Substitutions in a minibinder against a DUF2911 protein

The target is a DUF2911 domain-containing protein from Bacteroidota.

Target sequence: MKKLLVLFLAMFATAAFAQERKAPQSPTITSESANITVKYGQPSKRGRVIFGGLEQYGKVWRTGANAATEITFKKDVNFGGKPVKAGTYTLFSIPEEKEWTVILNSELKQFGAFGYEKIKDKNVAEVKVPVKKLSTPEEKLIIKSNDDKELIISWDDVLVSVPLKW

Starting binder: SKEIYRALTEFLIELFKDPNITKEEAMKRFREKMKELGVKPDGKGKGSKKEYQELEKMARESYVDLVEKN

Backbone model:
């Protein structure tokens, strides 16, 4: 029994080591509530400095990994003070140290944020929200509704929230 | 043109599904794809020389953003 256990542990350690050397692929997450669906690539922090490092301040970000994040509202909504029609939008963010700009854009299937300057005139909302600092850093990006009363975006030591009214 | 830009960005999306792709290999394949679409480094094909350089920059930056930062 001890030799078989050592063999299993050796195989597990080898597989973990091999997997760690591979460039990671962030999984696609679908976060769903009564009136909101968010589809996004969920990156992990992996010991990196995120905001002000990996994601530069003042630079538009696709709010996730891989394809740009898309959010669907099943009903018309007031998104942080802006009226937004039911439908699907690309969700961009501009991180700043004390405040983010959270952006909804009607152009879908975006290749990161590289085309943003060409589609900026299709923004339907640009909402500034304050940064809250988290005492325990979050390893993975989380985008979710909180009972459809707010949209929460959090990663590392940062949380921002966009108030929603229906 | 918009059609060429979309063809190139769709190509990069598919290419970056390979988690082991290197920057050097990605740039090589991207240049091959540009040649296939008639986009030439001297600007005598489709697009200008400046636009060719901007597409290379985009591909290089997108590798960093979509592969290295992943």
């Amino acid at each position: 029994m001890k030799k078989l256990l050592v063999l299993f542990l050796a195989m597990f350690a080898t597989a973990a080591f091999a997997q760690e050397r591979k460039a990671p692929q962030s999984p696609t997450i679908t976060s769903e509530s009564a009136n909101i669906t968010v589809k996004y690539g969920q990156p992990s922090k992996r010991g990196r400095v995120i905001f002000g490092g990996l994601e530069q301040y003042g630079k538009v970000w696709r709010t996730g990994a891989n394809a740009a994040t898309e959010i669907t509202f099943k009903k018309d909504v007031n998104f942080g003070g802006k009226p937004v029609k039911a439908g699907t939008y690309t969700l961009f963010s501009i991180p700043e140290e004390k405040e983010w700009t959270v952006i909804l854009n009607s152009e879908l299937k975006q290749f990161g944020a590289f085309g943003y300057e060409k589609i900026k005139d299709k923004n339907v909302a640009e909402v500034k929200v304050p940064v809250k600092k988290l005492s325990t850093p979050e390893e993975k990006l989380i985008i979710k509704s909180n009972d459809d009363k707010e949209l929460i975006i959090s990663w590392d030591d940062v949380l921002v929230s966009v108030p929603l009214k229906w | 043109s918009k059609e060429i830009y979309r063809a190139l960005t769709e190509f990069l999306i598919e290419l970056f599904k390979d988690p082991n792709i290197t920057k050097e290999e990605a740039m090589k394949r991207f240049r091959e794809k540009m040649k296939e679409l008639g986009v030439k480094p001297d600007g005598k094909g489709k697009g200008s020389k400046k636009e060719y350089q901007e597409l290379e920059k985009m591909a290089r930056e997108s590798y960093v953003d979509l592969v290295e930062k992943n």

All structures and binding changes here are computed predictions, not measurements.

1. Problem: Binder Glu68, in helix 3, only grazes target Arg46 and Arg48. Is changing glutamate 68 to phenylalanine worthwhile for tighter binding? Solution: Likely yes. Predicted binding is far better than the starting binder's, and this mutant becomes the reference, the design that is built on and compared against. Phe68 rests against target Glu20 and Arg21, perhaps covering their nonpolar stems. Binder helix 1 also gains salt bridges to target Asp121 and Glu107.

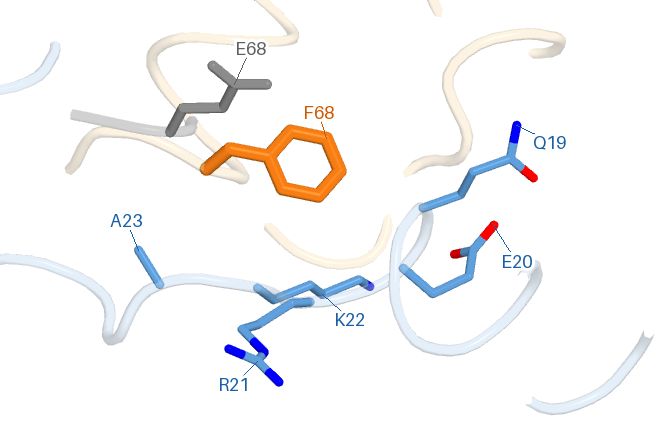
Glutamate 68 to phenylalanine near target Glu20 and Arg21, with the old side chain gray, the new one orange and target residues blue. In every panel, a dashed line is a polar contact in that particular model; the description keeps to bonds found in a majority of the models.

2. Problem: In helix 1, binder Tyr5 lies against target Lys118, while binder Thr9 hydrogen-bonds to target Gln110 and the Lys109 backbone. Does changing tyrosine 5 to phenylalanine and threonine 9 to glutamate make a better binder? Solution: No, a far worse one is predicted, with no reliable placement on the target. Losing either hydroxyl or adding a charge could be responsible.

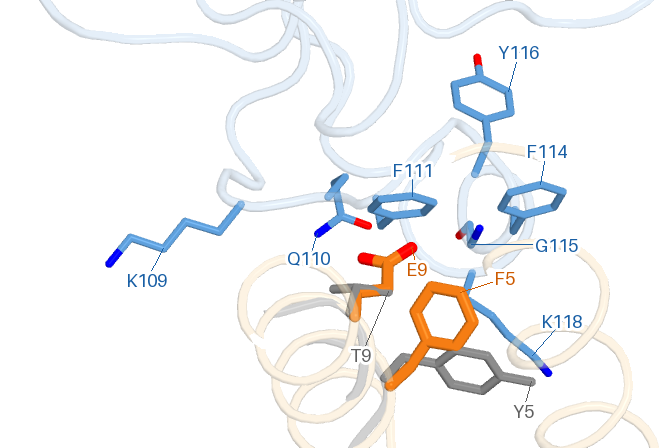
Tyrosine 5 to phenylalanine and threonine 9 to glutamate, overlaid on the reference pose near target Lys109, Gln110 and Lys118.

3. Problem: Binder Lys2, in helix 1, forms a salt bridge with target Asp121. After changing lysine 2 to glutamate, how does the mutant compare with the reference? Solution: It is predicted to bind worse. Glu2 pairs with target Lys122 instead, and the backbone of binder Asn70 changes partners. With one salt bridge replacing another, the contacts do not clearly explain the decline.

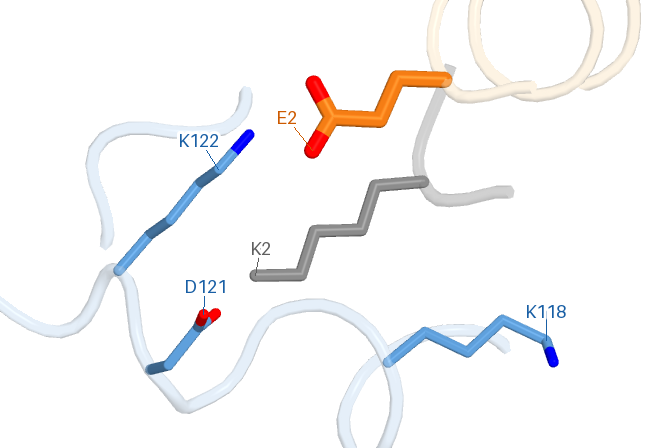
Lysine 2 to glutamate, with target Lys118, Asp121 and Lys122.

4. Problem: Binder Phe16, in helix 1, contacts target Phe111, and the binder's terminal Asn70 hydrogen-bonds to target Ser26 and Asn66. How would you rate phenylalanine 16 to valine with asparagine 70 to histidine? Solution: Very harmful, by prediction. No dependable bound arrangement emerges. Valine may be too short to reach the target ring, and histidine may disrupt the terminal hydrogen bonds, but this mutant cannot separate those effects.

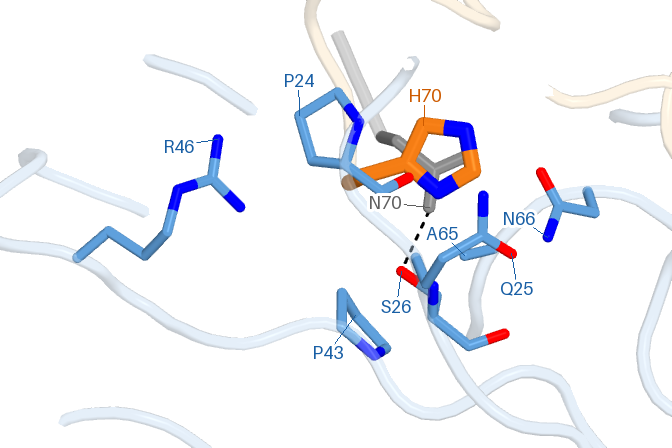
Asparagine 70 to histidine, with target Gln25, Ser26 and Asn66.

5. Problem: Binder Ile13, in helix 1, nestles among target Ala67, Lys109, Gln110 and Phe111. What would you anticipate from isoleucine 13 to glutamine? Solution: A decline in predicted binding. Gln13 hydrogen-bonds to the backbone of target Lys109 and Gln110 but no longer touches Ala67. The new bonds probably fail to repay the cost of burying a polar amide.

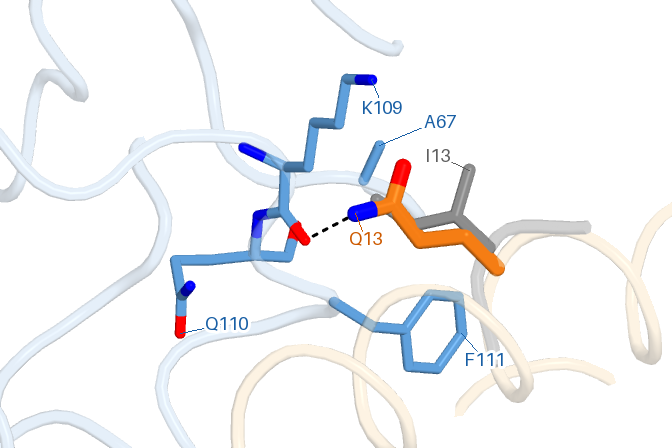
Isoleucine 13 to glutamine, with target Ala67, Lys109, Gln110 and Phe111.

6. Problem: Binder Met58, in helix 3, leans on target Phe114. Is the methionine 58 to glutamate mutant worth synthesizing? Solution: No, it is expected to bind far worse. Glu58 still meets target Phe114 and hydrogen-bonds to the Gly115 backbone. Other binder residues also reach that ring, while binder Ile13 loses target Ala67 and Gln110. Stripping water from a carboxylate beside an aromatic ring is plausibly costly.

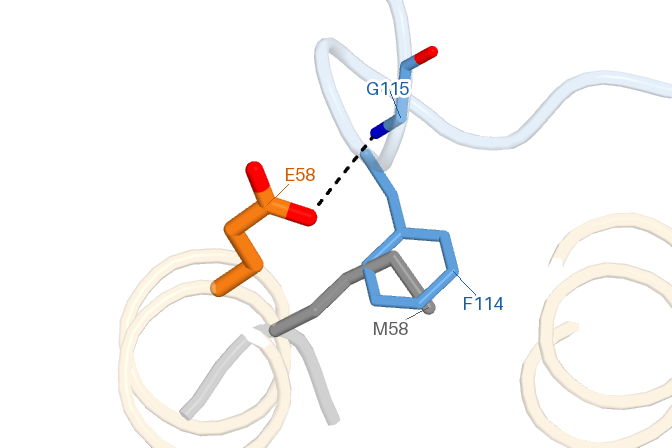
Methionine 58 to glutamate, with target Phe114 and Gly115.

7. Problem: Binder Asn70 touches target Gln25 and hydrogen-bonds to Ser26 and Asn66. Does asparagine 70 to histidine alone improve the binder? Solution: No, modelled binding is worse. His70 gives up those partners for hydrogen bonds to target Arg46 and Arg48. The small amide, both a donor and an acceptor, seems to fit the original site better than a ring does.

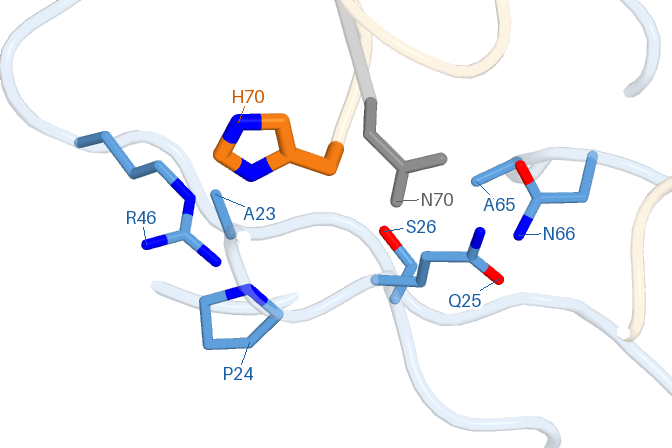
Asparagine 70 to histidine, with target Ser26, Arg46 and Asn66.

8. Problem: Binder Lys2 pairs with target Asp121, and binder Tyr5 touches target Lys118. In helix 3, binder Asp65 forms a salt bridge with target Arg62 and contacts Phe114. How does a mutant combining lysine 2 to tyrosine, tyrosine 5 to aspartate and aspartate 65 to tyrosine compare with the reference? Solution: Predicted binding is far worse, and its position on the target is uncertain. Removing the charge pairs is a plausible cause, though no substitution is isolated.

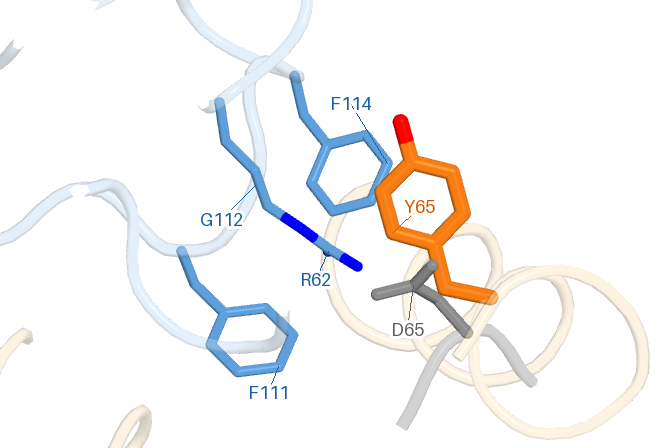
Aspartate 65 to tyrosine, with target Arg62, Phe111 and Phe114.

9. Problem: Binder Ser62, in helix 3, sits against target Phe111 and Phe114, while binder Tyr5 and Asp65 engage target Lys118 and Arg62, respectively. How would you rate tyrosine 5 to glutamate, serine 62 to isoleucine and aspartate 65 to glutamate together? Solution: Strongly harmful to computed binding. Glu65 keeps the salt bridge, but Glu5 scarcely reaches target Lys118 and Ile62 lacks the contact with target Phe111. The binder shifts and loses its bridges to target Asp121 and Glu107, suggesting a loosened helix 1.

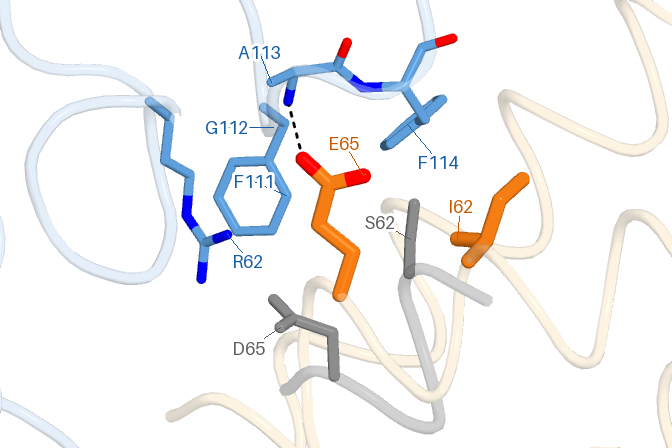
Aspartate 65 to glutamate and serine 62 to isoleucine, with target Arg62, Phe111 and Phe114.

10. Problem: Binder Tyr5 and Phe16 rest on target Lys118 and Phe111, respectively. What would you anticipate from tyrosine 5 to asparagine with phenylalanine 16 to valine? Solution: A steep predicted decline, with no trustworthy pose to inspect. Both substitutions replace rings with smaller groups, so helix 1 probably loses packing surface.

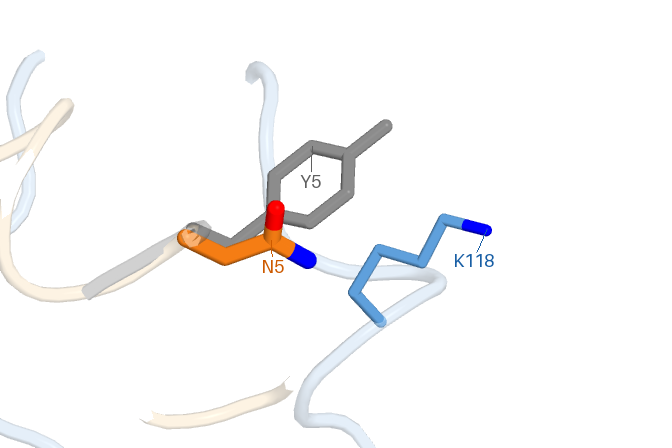
Tyrosine 5 to asparagine, overlaid on the reference pose near target Lys118.

11. Problem: Binder Leu12 in helix 1 and Leu66 in helix 3 both contact target Phe111, and the Leu66 backbone hydrogen-bonds to target Gln25. Is leucine 12 to methionine with leucine 66 to phenylalanine worth making? Solution: Likely yes. Predicted binding improves, and this mutant becomes the reference. Met12 stays on target Phe111, while Phe66 only brushes target Ala23, Asn66 and Phe111. The backbone of binder Asn70 gains bonds to target Arg46 and Arg48, but binder Val67 and Lys69 lose backbone bonds, so the source of the gain is unclear.

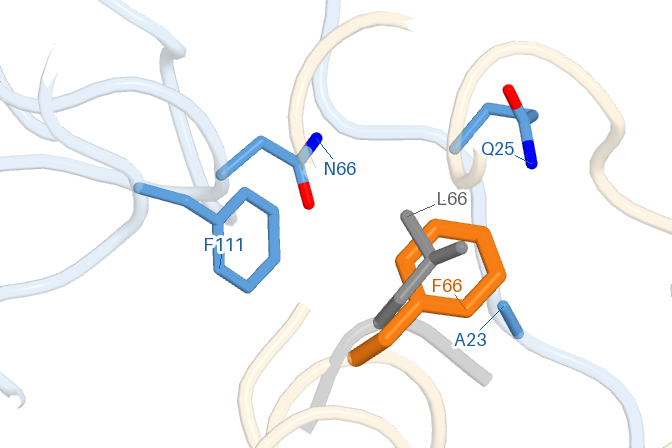
Leucine 66 to phenylalanine, with target Ala23, Gln25, Asn66 and Phe111.

12. Problem: Binder Glu61, in helix 3, makes only glancing contact with target Phe114. Does glutamate 61 to lysine make a better binder? Solution: No, predicted binding is about the same, and the reference stays. Lys61 touches that ring just as lightly, so charge seems to matter little here.

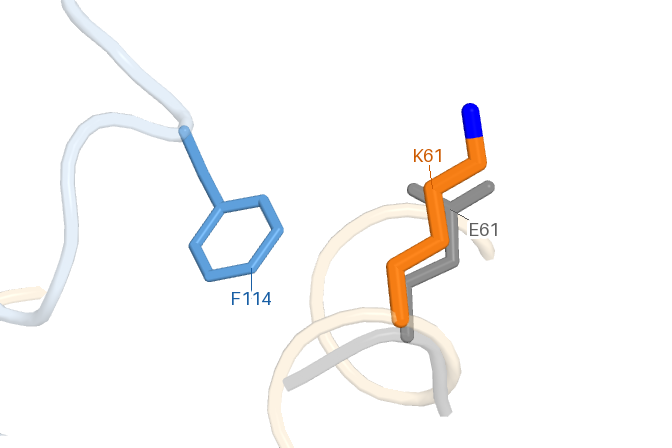
Glutamate 61 to lysine, with target Phe114.

13. Problem: Binder Arg6, in helix 1, lightly touches target Glu107. After changing arginine 6 to glutamate, how does binding compare with the reference? Solution: It is computed to be worse. Glu6 puts a negative charge near target Glu107, and the two probably repel.

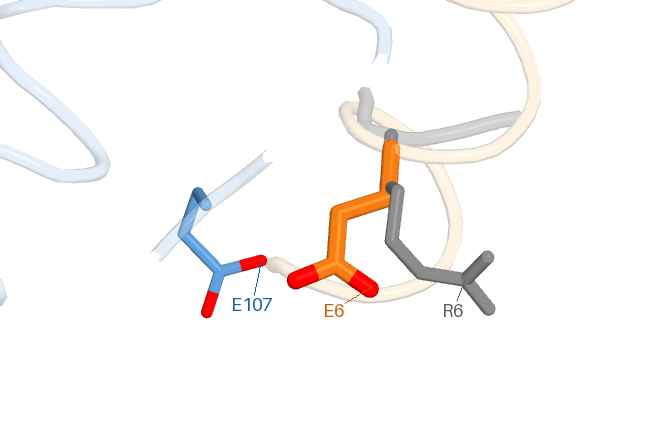
Arginine 6 to glutamate, with target Glu107.

14. Problem: Binder Lys2 pairs with target Asp121, binder Thr9 bonds to the target Lys109 backbone, and Gly47, in a binder loop, has no lasting target contact. How would you rate lysine 2 to glutamate, threonine 9 to asparagine and glycine 47 to leucine together? Solution: Beneficial, by prediction, and all three enter the reference. Glu2 pairs with target Lys122, Asn9 lies against target Gln110 and bonds to the Phe111 backbone, and Leu47 finds no steady partner. Glu2 was unfavorable alone on an earlier reference, so the gain may come from its companions or the changed context.

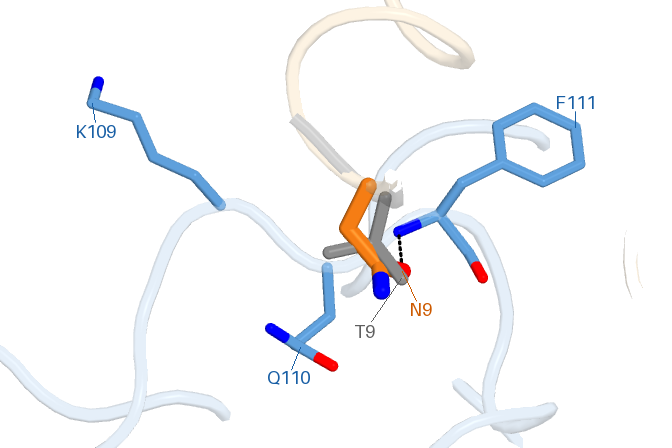
Threonine 9 to asparagine, with target Lys109, Gln110 and Phe111.

15. Problem: Binder Glu61 now rests on target Phe114, and binder Ser62 touches target Phe111 and Phe114. What would you anticipate from glutamate 61 to valine with serine 62 to isoleucine? Solution: Essentially no predicted change, so neither is kept. Val61 loses steady contact, while Ile62 meets both rings. This suggests that isoleucine alone does not account for the decline of mutant 9.

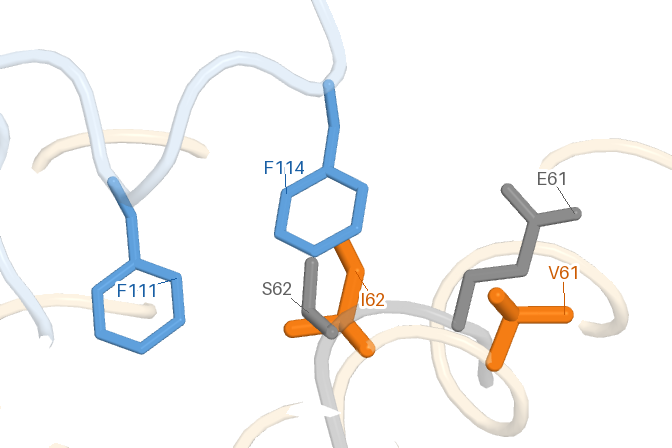
Serine 62 to isoleucine and glutamate 61 to valine, with target Phe111 and Phe114.

16. Problem: Binder Glu10, in helix 1, lies against target Lys109. Is the glutamate 10 to tryptophan mutant worth synthesizing? Solution: No, it is predicted to bind far worse and cannot be placed with confidence. The bulky ring may crowd the target loop, and a favorable charge beside the lysine is lost.

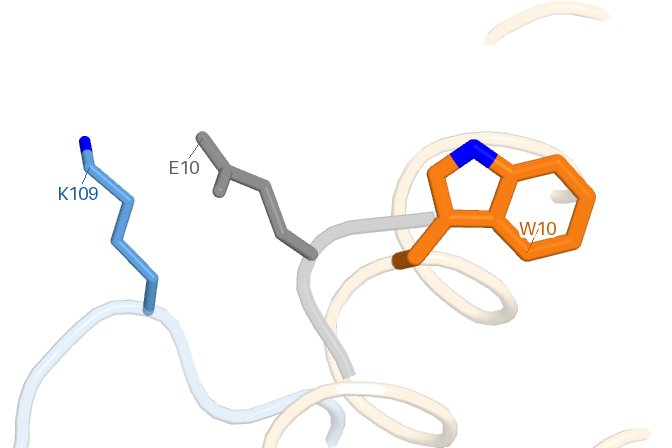
Glutamate 10 to tryptophan, overlaid on the reference pose near target Lys109.

The best design is mutant 14, predicted to bind far better than the start, with a confidently modelled interface. It carries Glu2, Asn9, Met12, Leu47, Phe66 and Phe68.

Final binder: SEEIYRALNEFMIELFKDPNITKEEAMKRFREKMKELGVKPDGKGKLSKKEYQELEKMARESYVDFVFKN

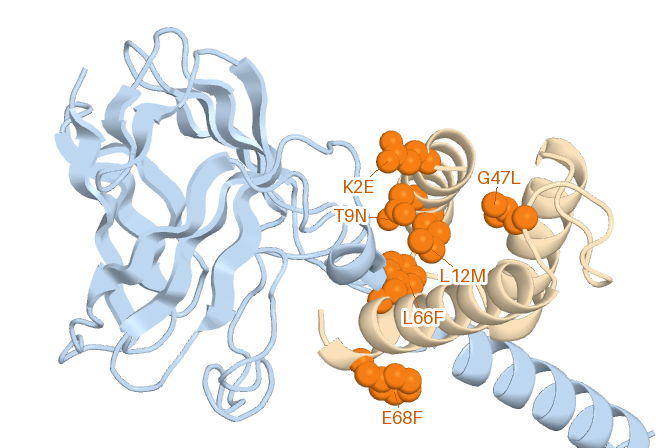
The final complex, with the target pale blue, the binder pale orange and side chains that differ from the start as orange spheres.

The predictions favor a binder that covers target Phe111 and Phe114 with largely nonpolar side chains: binder Met12, Ile13 and Phe16 on the first ring, Met58 on the second, and Ser62 touching both. Phenylalanine at binder position 68 gives the only large gain, although its initial contacts are not among the final design's main ones.

Around this core, the favored design matches charges, placing binder Arg6 by target Glu107, binder Glu10 by target Lys109 and binder Asp65 by target Arg62. It also keeps binder Tyr5 against target Lys118 and uses small amides at binder positions 9 and 70 for hydrogen bonds to target loops. Binder position 61 appears tolerant.

The predictions argue against glutamine at binder position 13, glutamate at 6 or 58, tryptophan at 10 and histidine at 70. Replacing binder Tyr5, Phe16 or Asp65 also looks risky, though that evidence comes only from combined substitutions.